# A nanobody against archaeal ribosomal protein eS6

The starting design is a 121-residue nanobody (VHH) modelled against eS6, a protein of the archaeal small ribosomal subunit. All structures and effects on binding described here come from computation, with no experiment behind them.

Target sequence: MEIKLVISDPSSGKAHQFELKDEKARIFLGKKIGDTVDLTPIGFPGYKVKITGGSDKDGFPMRKDVQGTGRRRILLSSGPGYRPREKGIRKRKTVRGNTISEEIVQVNVKVIESGEKSLEELRGG

Starting nanobody: QWQLVESGGGLVQAGGSLRLSCTASGFTFSRYNNAWYRQTAGNEREWVAFILTSGRTLYAKSVKGRFTISRDNAKNTVYLQMNSLKPEDTAVYYCATIVFDESSGQLDFYWGQGTPVTVSS

Co-folded model of the target and the binder:
Amino acid sequence: MEIKLVISDPSSGKAHQFELKDEKARIFLGKKIGDTVDLTPIGFPGYKVKITGGSDKDGFPMRKDVQGTGRRRILLSSGPGYRPREKGIRKRKTVRGNTISEEIVQVNVKVIESGEKSLEELRGG
Amino acid sequence: QWQLVESGGGLVQAGGSLRLSCTASGFTFSRYNNAWYRQTAGNEREWVAFILTSGRTLYAKSVKGRFTISRDNAKNTVYLQMNSLKPEDTAVYYCATIVFDESSGQLDFYWGQGTPVTVSS
């Protein structure tokens, strides 16, 4: 299992990407959009984050309002993955449920508790 | 080449103490974040403690107040002082150095070979 972890830091306004493999990625299995995760055990001392989204192997975005781990075709009026060309047009789009499975390849999180070192310092020492 | 060597494990009675050591060669410990992890049979490694480049320390809830991580820069050695040991602390203990690899985008863990600790009741 491999994921790209995208960490948004509201205090700096920046996002940082880290590649997680195997047991480091598995801490996210079964977690949902909105869940809090402690990153200290996987090498981010003092960091706690909230899951805000993600995408699967084929790029389908996770949505908070869709339960489960599977893909669903839903009727969207607007939002992630759909910009209507004309007013009032709704379109069926495939999305991913709110729960992380092994088919998820990107997980988006935001920092809710920062560690002593910034994410920049963790990358460059 | 980078090497980490743990020592100090053994058999101890519940309530007793042990001090684990981890000595690095080929690099300077104080330039990196260092940690202790432990592993019981059939389980993934469990984080125990961090010591940061600043010297600040963090502990898992299960060991806080009983274990102390420290570093002696002159000896290039990290310690784990384990007090008030419980049978639940029985595990193989590993030291680790964490390094960010720019090319892969990963935090790489460099591990020692481990030192077994058994706490009898």
């Amino acid at each position: 299992m491999e994921i790209k972890l995208v960490i948004s830091d509201p205090s700096s306004g920046k996002a940082h990407q880290f590649e997680l493999k195997d047991e480091k990625a598995r801490i996210f299995l079964g977690k949902k959009i909105g869940d809090t995760v402690d990153l200290t055990p996987i090498g981010f001392p003092g960091y706690k984050v909230k899951i805000t989204g993600g995408s699967d192997k084929d790029g389908f975005p996770m949505r908070k309002d869709v339960q489960g781990t599977g893909r669903r075709r839903i009727l969207l009026s607007s939002g992630p993955g759909y910009r209507p060309r004309e007013k009032g047009i709704r379109k069926r789009k495939t999305v991913r449920g709110n729960t992380i499975s092994e088919e998820i390849v990107q997980v988006n999180v935001k920092v809710i508790e920062s560690g002593e070192k910034s994410l920049e310092e963790l990358r460059g020492g | 080449q980078w090497q980490l060597v743990e020592s100090g494990g053994g058999l101890v009675q519940a309530g007793g103490s042990l001090r684990l050591s981890c000595t690095a060669s080929g690099f300077t410990f104080s330039r990196y974040n260092n940690a202790w992890y432990r592993q019981t049979a059939g389980n993934e490694r469990e984080w125990v403690a961090f010591i940061l480049t600043s010297g600040r320390t963090l502990y898992a809830k299960s060991v806080k107040g009983r274990f102390t991580i420290s570093r002696d820069n002159a000896k290039n050695t990290v310690y784990l002082q384990m007090n008030s040991l419980k049978p639940e602390d029985t595990a193989v203990y590993y030291c680790a150095t964490i390094v960010f690899d720019e090319s892969s985008g990963q935090l790489d863990f460099y591990w020692g070979q481990g030192t077994p600790v058994t706490v009898s009741s």

Numbering runs sequentially along each chain and follows no antibody scheme. The nanobody sits around the target loop from T40 to P45, meeting it with framework residues Y37 and W47, CDR2 residues F50, L52 and L58, and CDR3 residues L107 and F109. CDR2 also reaches target E116 and K117, while CDR3 lies along the target strand from F18 to K21 and touches target R123. Framework E44 forms a salt bridge with target R26.

## CDR3 and CDR1 around the central loop

The first variant carries G105->H in CDR3, which is predicted to make the nanobody bind about as well as before. Glycine shares a main-chain hydrogen bond with target E19. Histidine keeps it and adds a hydrogen bond to target R123, but the cost of accommodating the ring may cancel that gain. The starting design remains the current lead.

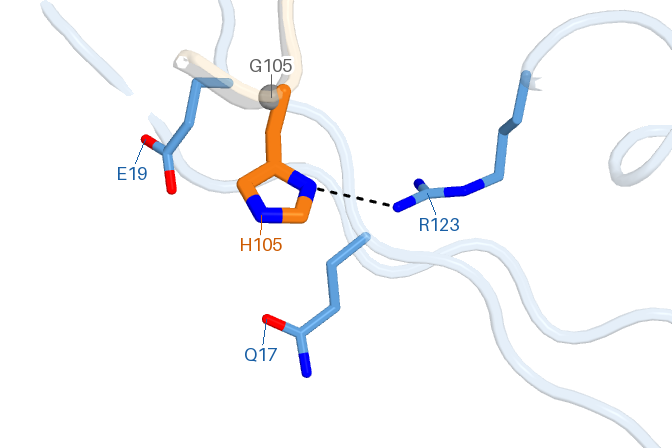
G105->H beside target Q17, E19 and R123, with the old side chain in gray, the new one in orange and target residues in blue. Only one of the repeated predictions is pictured each time, with dashes for its possible hydrogen bonds; some don't hold up in repeat predictions, and the text doesn't count them.

L107->Y, also in CDR3, appears highly detrimental to modelled binding. Leucine rests against G43 and F44 of the target loop, whereas the tyrosine variant cannot be placed reliably on the target. A longer, rigid ring with a polar tip may not fit so close to the loop backbone. L107 stays.

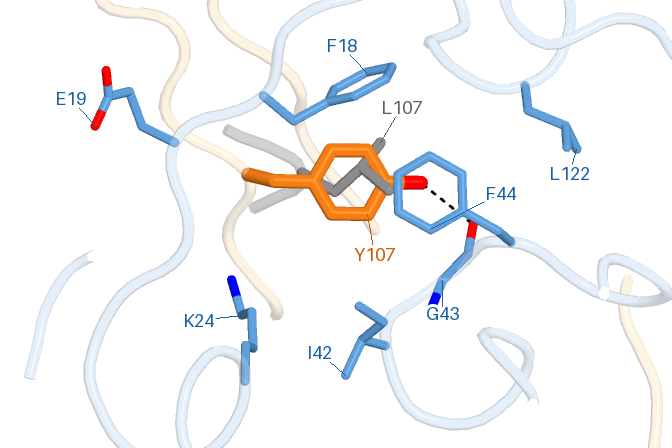
L107->Y among target residues including F18, I42, G43 and F44.

The next variant combines F29->L and N33->D in CDR1 and is predicted to outperform the current lead. Position 29 has no lasting contact with the target as either residue. Binder N33 only grazes target P45, K117 and L122, while aspartate settles against that lysine and forms a salt bridge. Binder L107 also gains contact with target F18 and a backbone hydrogen bond to target K24.

The new charge pair is a plausible cause, although the effects of the two mutations cannot be separated. Both are carried forward.

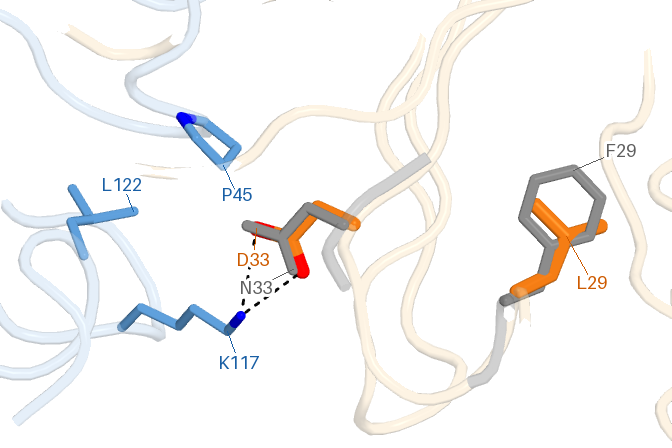
N33->D and F29->L, with target P45, K117 and L122.

CDR3 next receives F100->D, and the computed outcome is a steep decline in binding. Phenylalanine lies against target F18 and R123; with aspartate, the complex has no dependable arrangement. An acid might seem a good partner for arginine, but it probably cannot replace the broad ring surface shared with both target residues. F100 is retained.

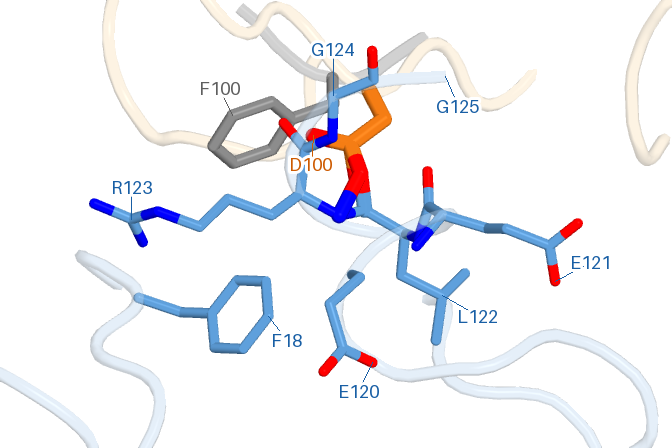
F100->D near target F18 and the stretch from E120 to G125.

With D33->N and L107->I together, the nanobody is expected to bind less avidly than the current lead. Asparagine gives up the salt bridge to target K117 and barely reaches that surface. Isoleucine still meets target F18, G43 and F44, but the backbone hydrogen bond to target K24 disappears, as does a salt bridge between binder R56 and target E116. Either mutation could be responsible, and neither is kept.

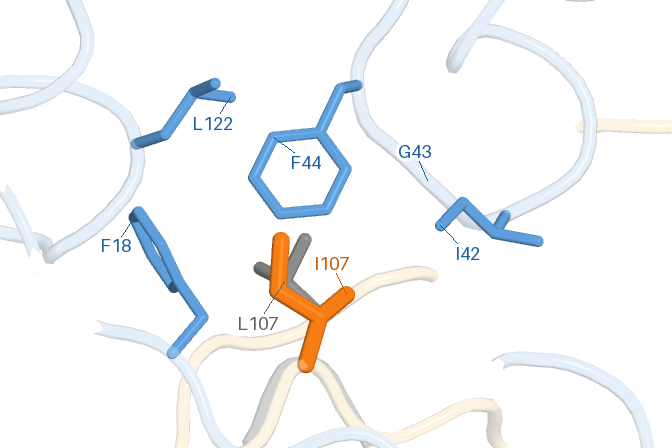
L107->I with target F18, I42, G43, F44 and L122.

## CDR3 at the strand and CDR2 at the loop

With Q106->E in CDR3, predicted affinity increases. Glutamine lies against E19 and K21 on the target strand. Glutamate, nearly identical in shape, preserves that fit and adds a salt bridge to the lysine. The attraction apparently outweighs any repulsion from target E19, and this variant becomes the current lead.

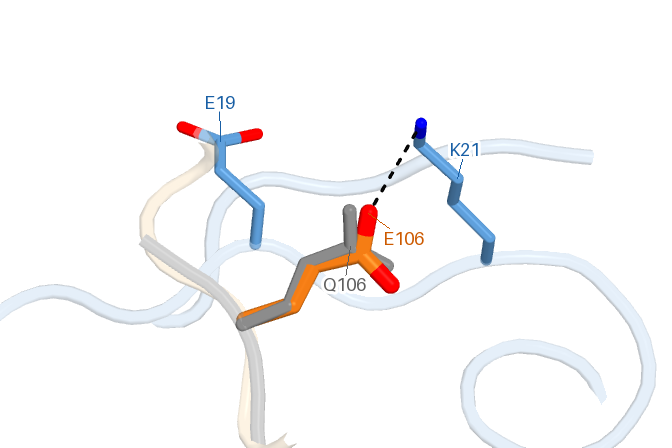
Q106->E beside target E19 and K21.

Combining F50->T in CDR2 with E106->W makes the nanobody bind far worse in the model. In the current lead, F50 covers part of the central target loop and E106 pairs with target K21. The variant has no trustworthy pose, so its contacts are unknown. Threonine offers much less nonpolar surface and tryptophan replaces a charge with bulk, so either could contribute. Both are dropped.

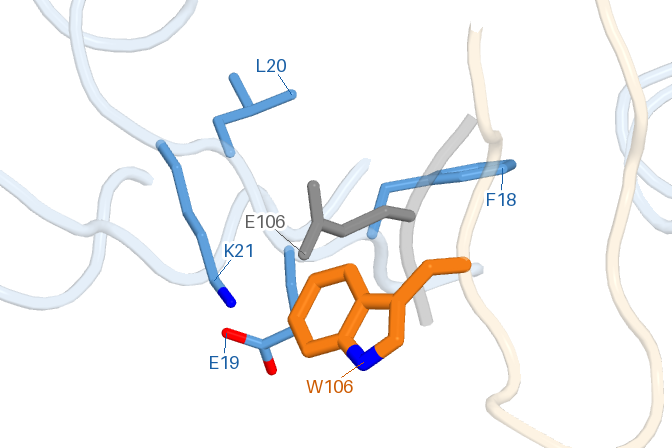
E106->W with target F18, E19, L20 and K21, the variant being laid onto the earlier design's pose.

L58->V in CDR2 appears unfavorable for predicted binding. Leucine presses against target P45, which the shorter valine hardly reaches, and binder T53 loses its hydrogen bond to target K117. Both side chains are nonpolar, suggesting that reach matters at this proline. L58 is kept.

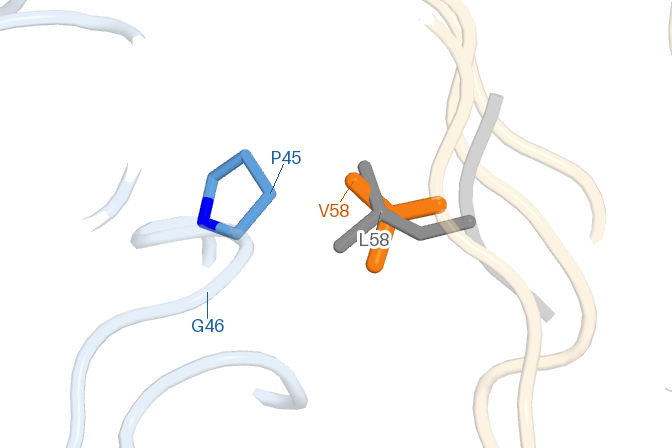
L58->V beside target P45 and G46.

A variant carrying E106->L falls far short of the current lead in computed binding. Leucine still lies against target E19 and K21 but cannot form the salt bridge, and the hydrogen bond from binder T53 to target K117 is also lost. Together with the earlier glutamine comparison, this suggests that the charge of E106 matters beyond the space it fills. Glutamate stays.

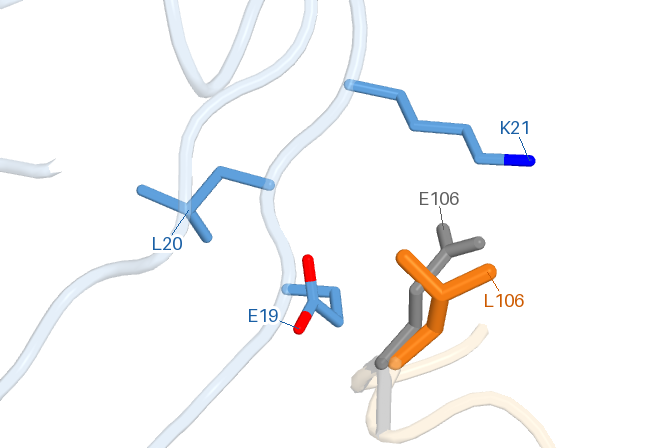
E106->L along target E19, L20 and K21.

The next mutation is F100->Y, and the predicted result is a decline in binding. Tyrosine keeps the ring contacts with target F18 and R123 and adds a hydrogen bond to the arginine. Elsewhere, binder E106 gains a salt bridge to target K24, while binder T53 loses its bond to target K117. These mixed changes do not readily explain the decline. The current lead keeps phenylalanine.

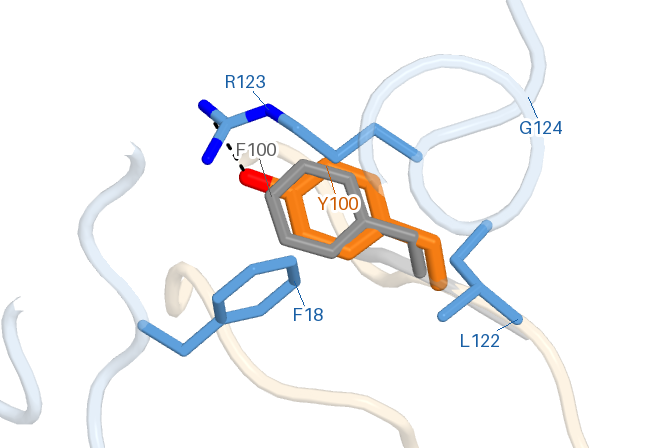
F100->Y with target F18, L122, R123 and G124.

## CDR2 near target E116 and the loop

The nanobody with S54->D in CDR2 is expected to bind far less avidly than the current lead. Serine hydrogen bonds to target E116, whereas aspartate makes no stable target contact, plausibly because the acids repel each other. Binder R56 gains a hydrogen bond to the backbone of target E116, and binder L58 now touches that residue. However, binder T53 loses its bond to target K117, and binder L107 loses contact with target F18. The mutation is set aside.

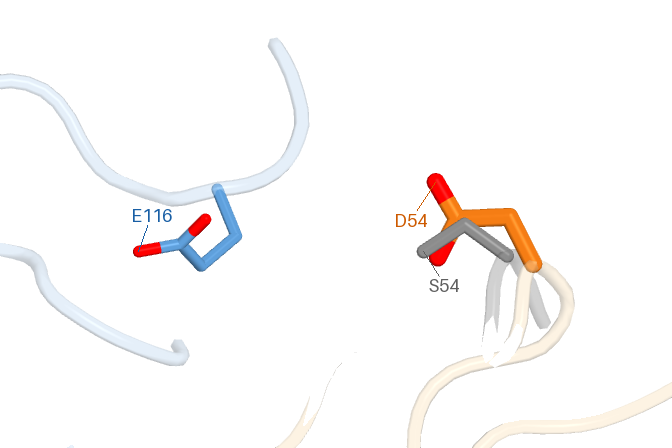
S54->D beside target E116.

With S54->H instead, modelled affinity decreases. Histidine also fails to hold the hydrogen bond to target E116. Binder L58 gains packing against that glutamate as binder R56 loses it, and target K117 loses both its packing with binder D33 and its hydrogen bond with binder T53. Since histidine is not acidic, repulsion cannot explain both results; the site seems to suit a small hydrogen bond donor. S54 remains.

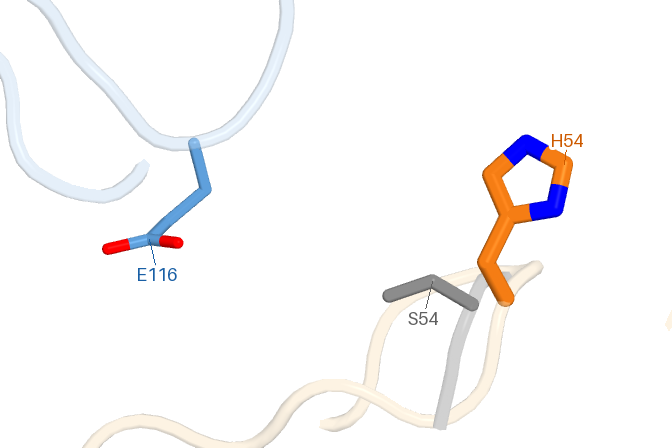
S54->H beside target E116.

Pairing F50->N with E106->Q is predicted to make binding much worse. The mutations remove the ring that covers the target loop and the charge that pairs with target K21, and no reliable bound arrangement emerges. Earlier designs had a defined pose with Q106, which casts suspicion on the loss of F50, but that mutation is not tested alone. The current lead is unchanged.

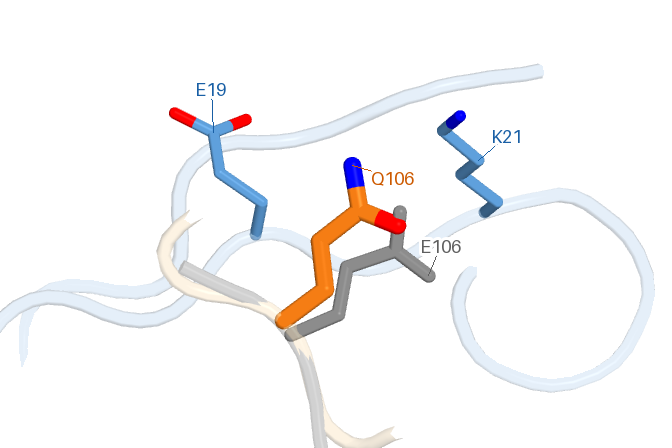
E106->Q with target E19 and K21.

## CDR3 between the strand and target R123

G105->N appears beneficial to computed binding. Asparagine retains glycine's main-chain hydrogen bond with target E19 and adds hydrogen bonds to target R123 and the backbone of target Q17. Histidine also reaches the arginine in the first variant without a gain, so the compact amide and its bond to the strand may be what counts, although the two are tested in different backgrounds. This variant becomes the current lead.

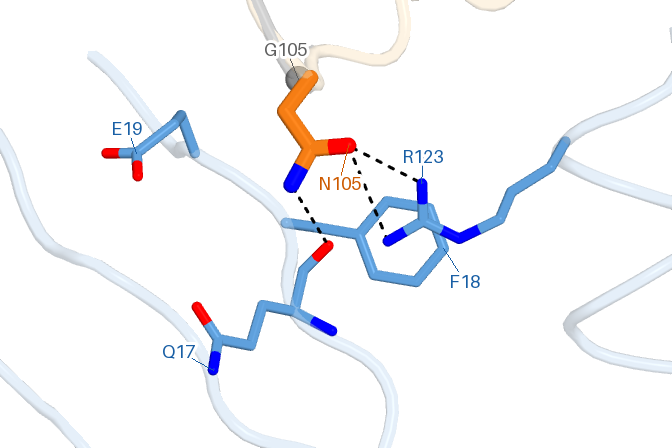
G105->N among target Q17, F18, E19 and R123.

A variant with N105->W is predicted to underperform the current lead by a wide margin. The main-chain bond to target E19 survives, and the indole lies against target Q17, E19 and R123, but asparagine's additional hydrogen bonds are gone. Bulky packing seems a poor substitute for them on this polar patch. N105 is retained.

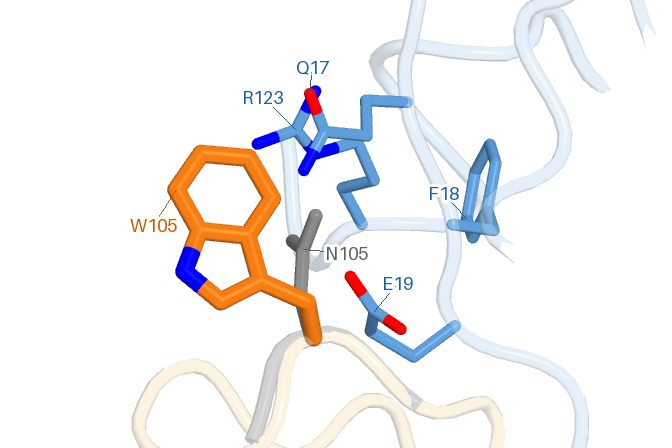
N105->W among target Q17, F18, E19 and R123.

## The whole interface

The best design in the series carries F29->L, N33->D, G105->N and Q106->E. It is predicted to bind far better than the starting design, and its interface is modelled with confidence.

Final nanobody: QWQLVESGGGLVQAGGSLRLSCTASGFTLSRYDNAWYRQTAGNEREWVAFILTSGRTLYAKSVKGRFTISRDNAKNTVYLQMNSLKPEDTAVYYCATIVFDESSNELDFYWGQGTPVTVSS

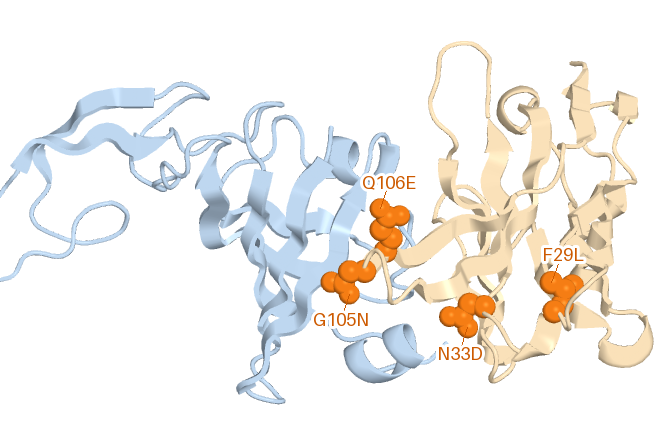
The whole final complex, with the target in pale blue, the binder in pale orange and side chains that differ from the start as orange spheres.

For this face of eS6, the predictions favor a closely fitted nonpolar center. Binder L107 meets target F18, G43 and F44, binder F100 lies against target F18 and R123, and binder L58 reaches target P45. The ring of binder F50 also looks worth keeping, though that evidence comes only from paired mutations. Binder Y37, W47, L52 and F109 complete the contact with the loop, but their alternatives are untested.

Around that center, the predictions favor compact polar residues matched to their partners: an acid at binder position 106 for target K21, probably another at 33 for target K117, serine at 54 for target E116, and asparagine at 105 for the target strand and R123. They argue against an acid or a ring at binder position 54, a shorter side chain at 58, aspartate or tyrosine at 100, tryptophan at 105, loss of the charge at 106, and tyrosine at 107.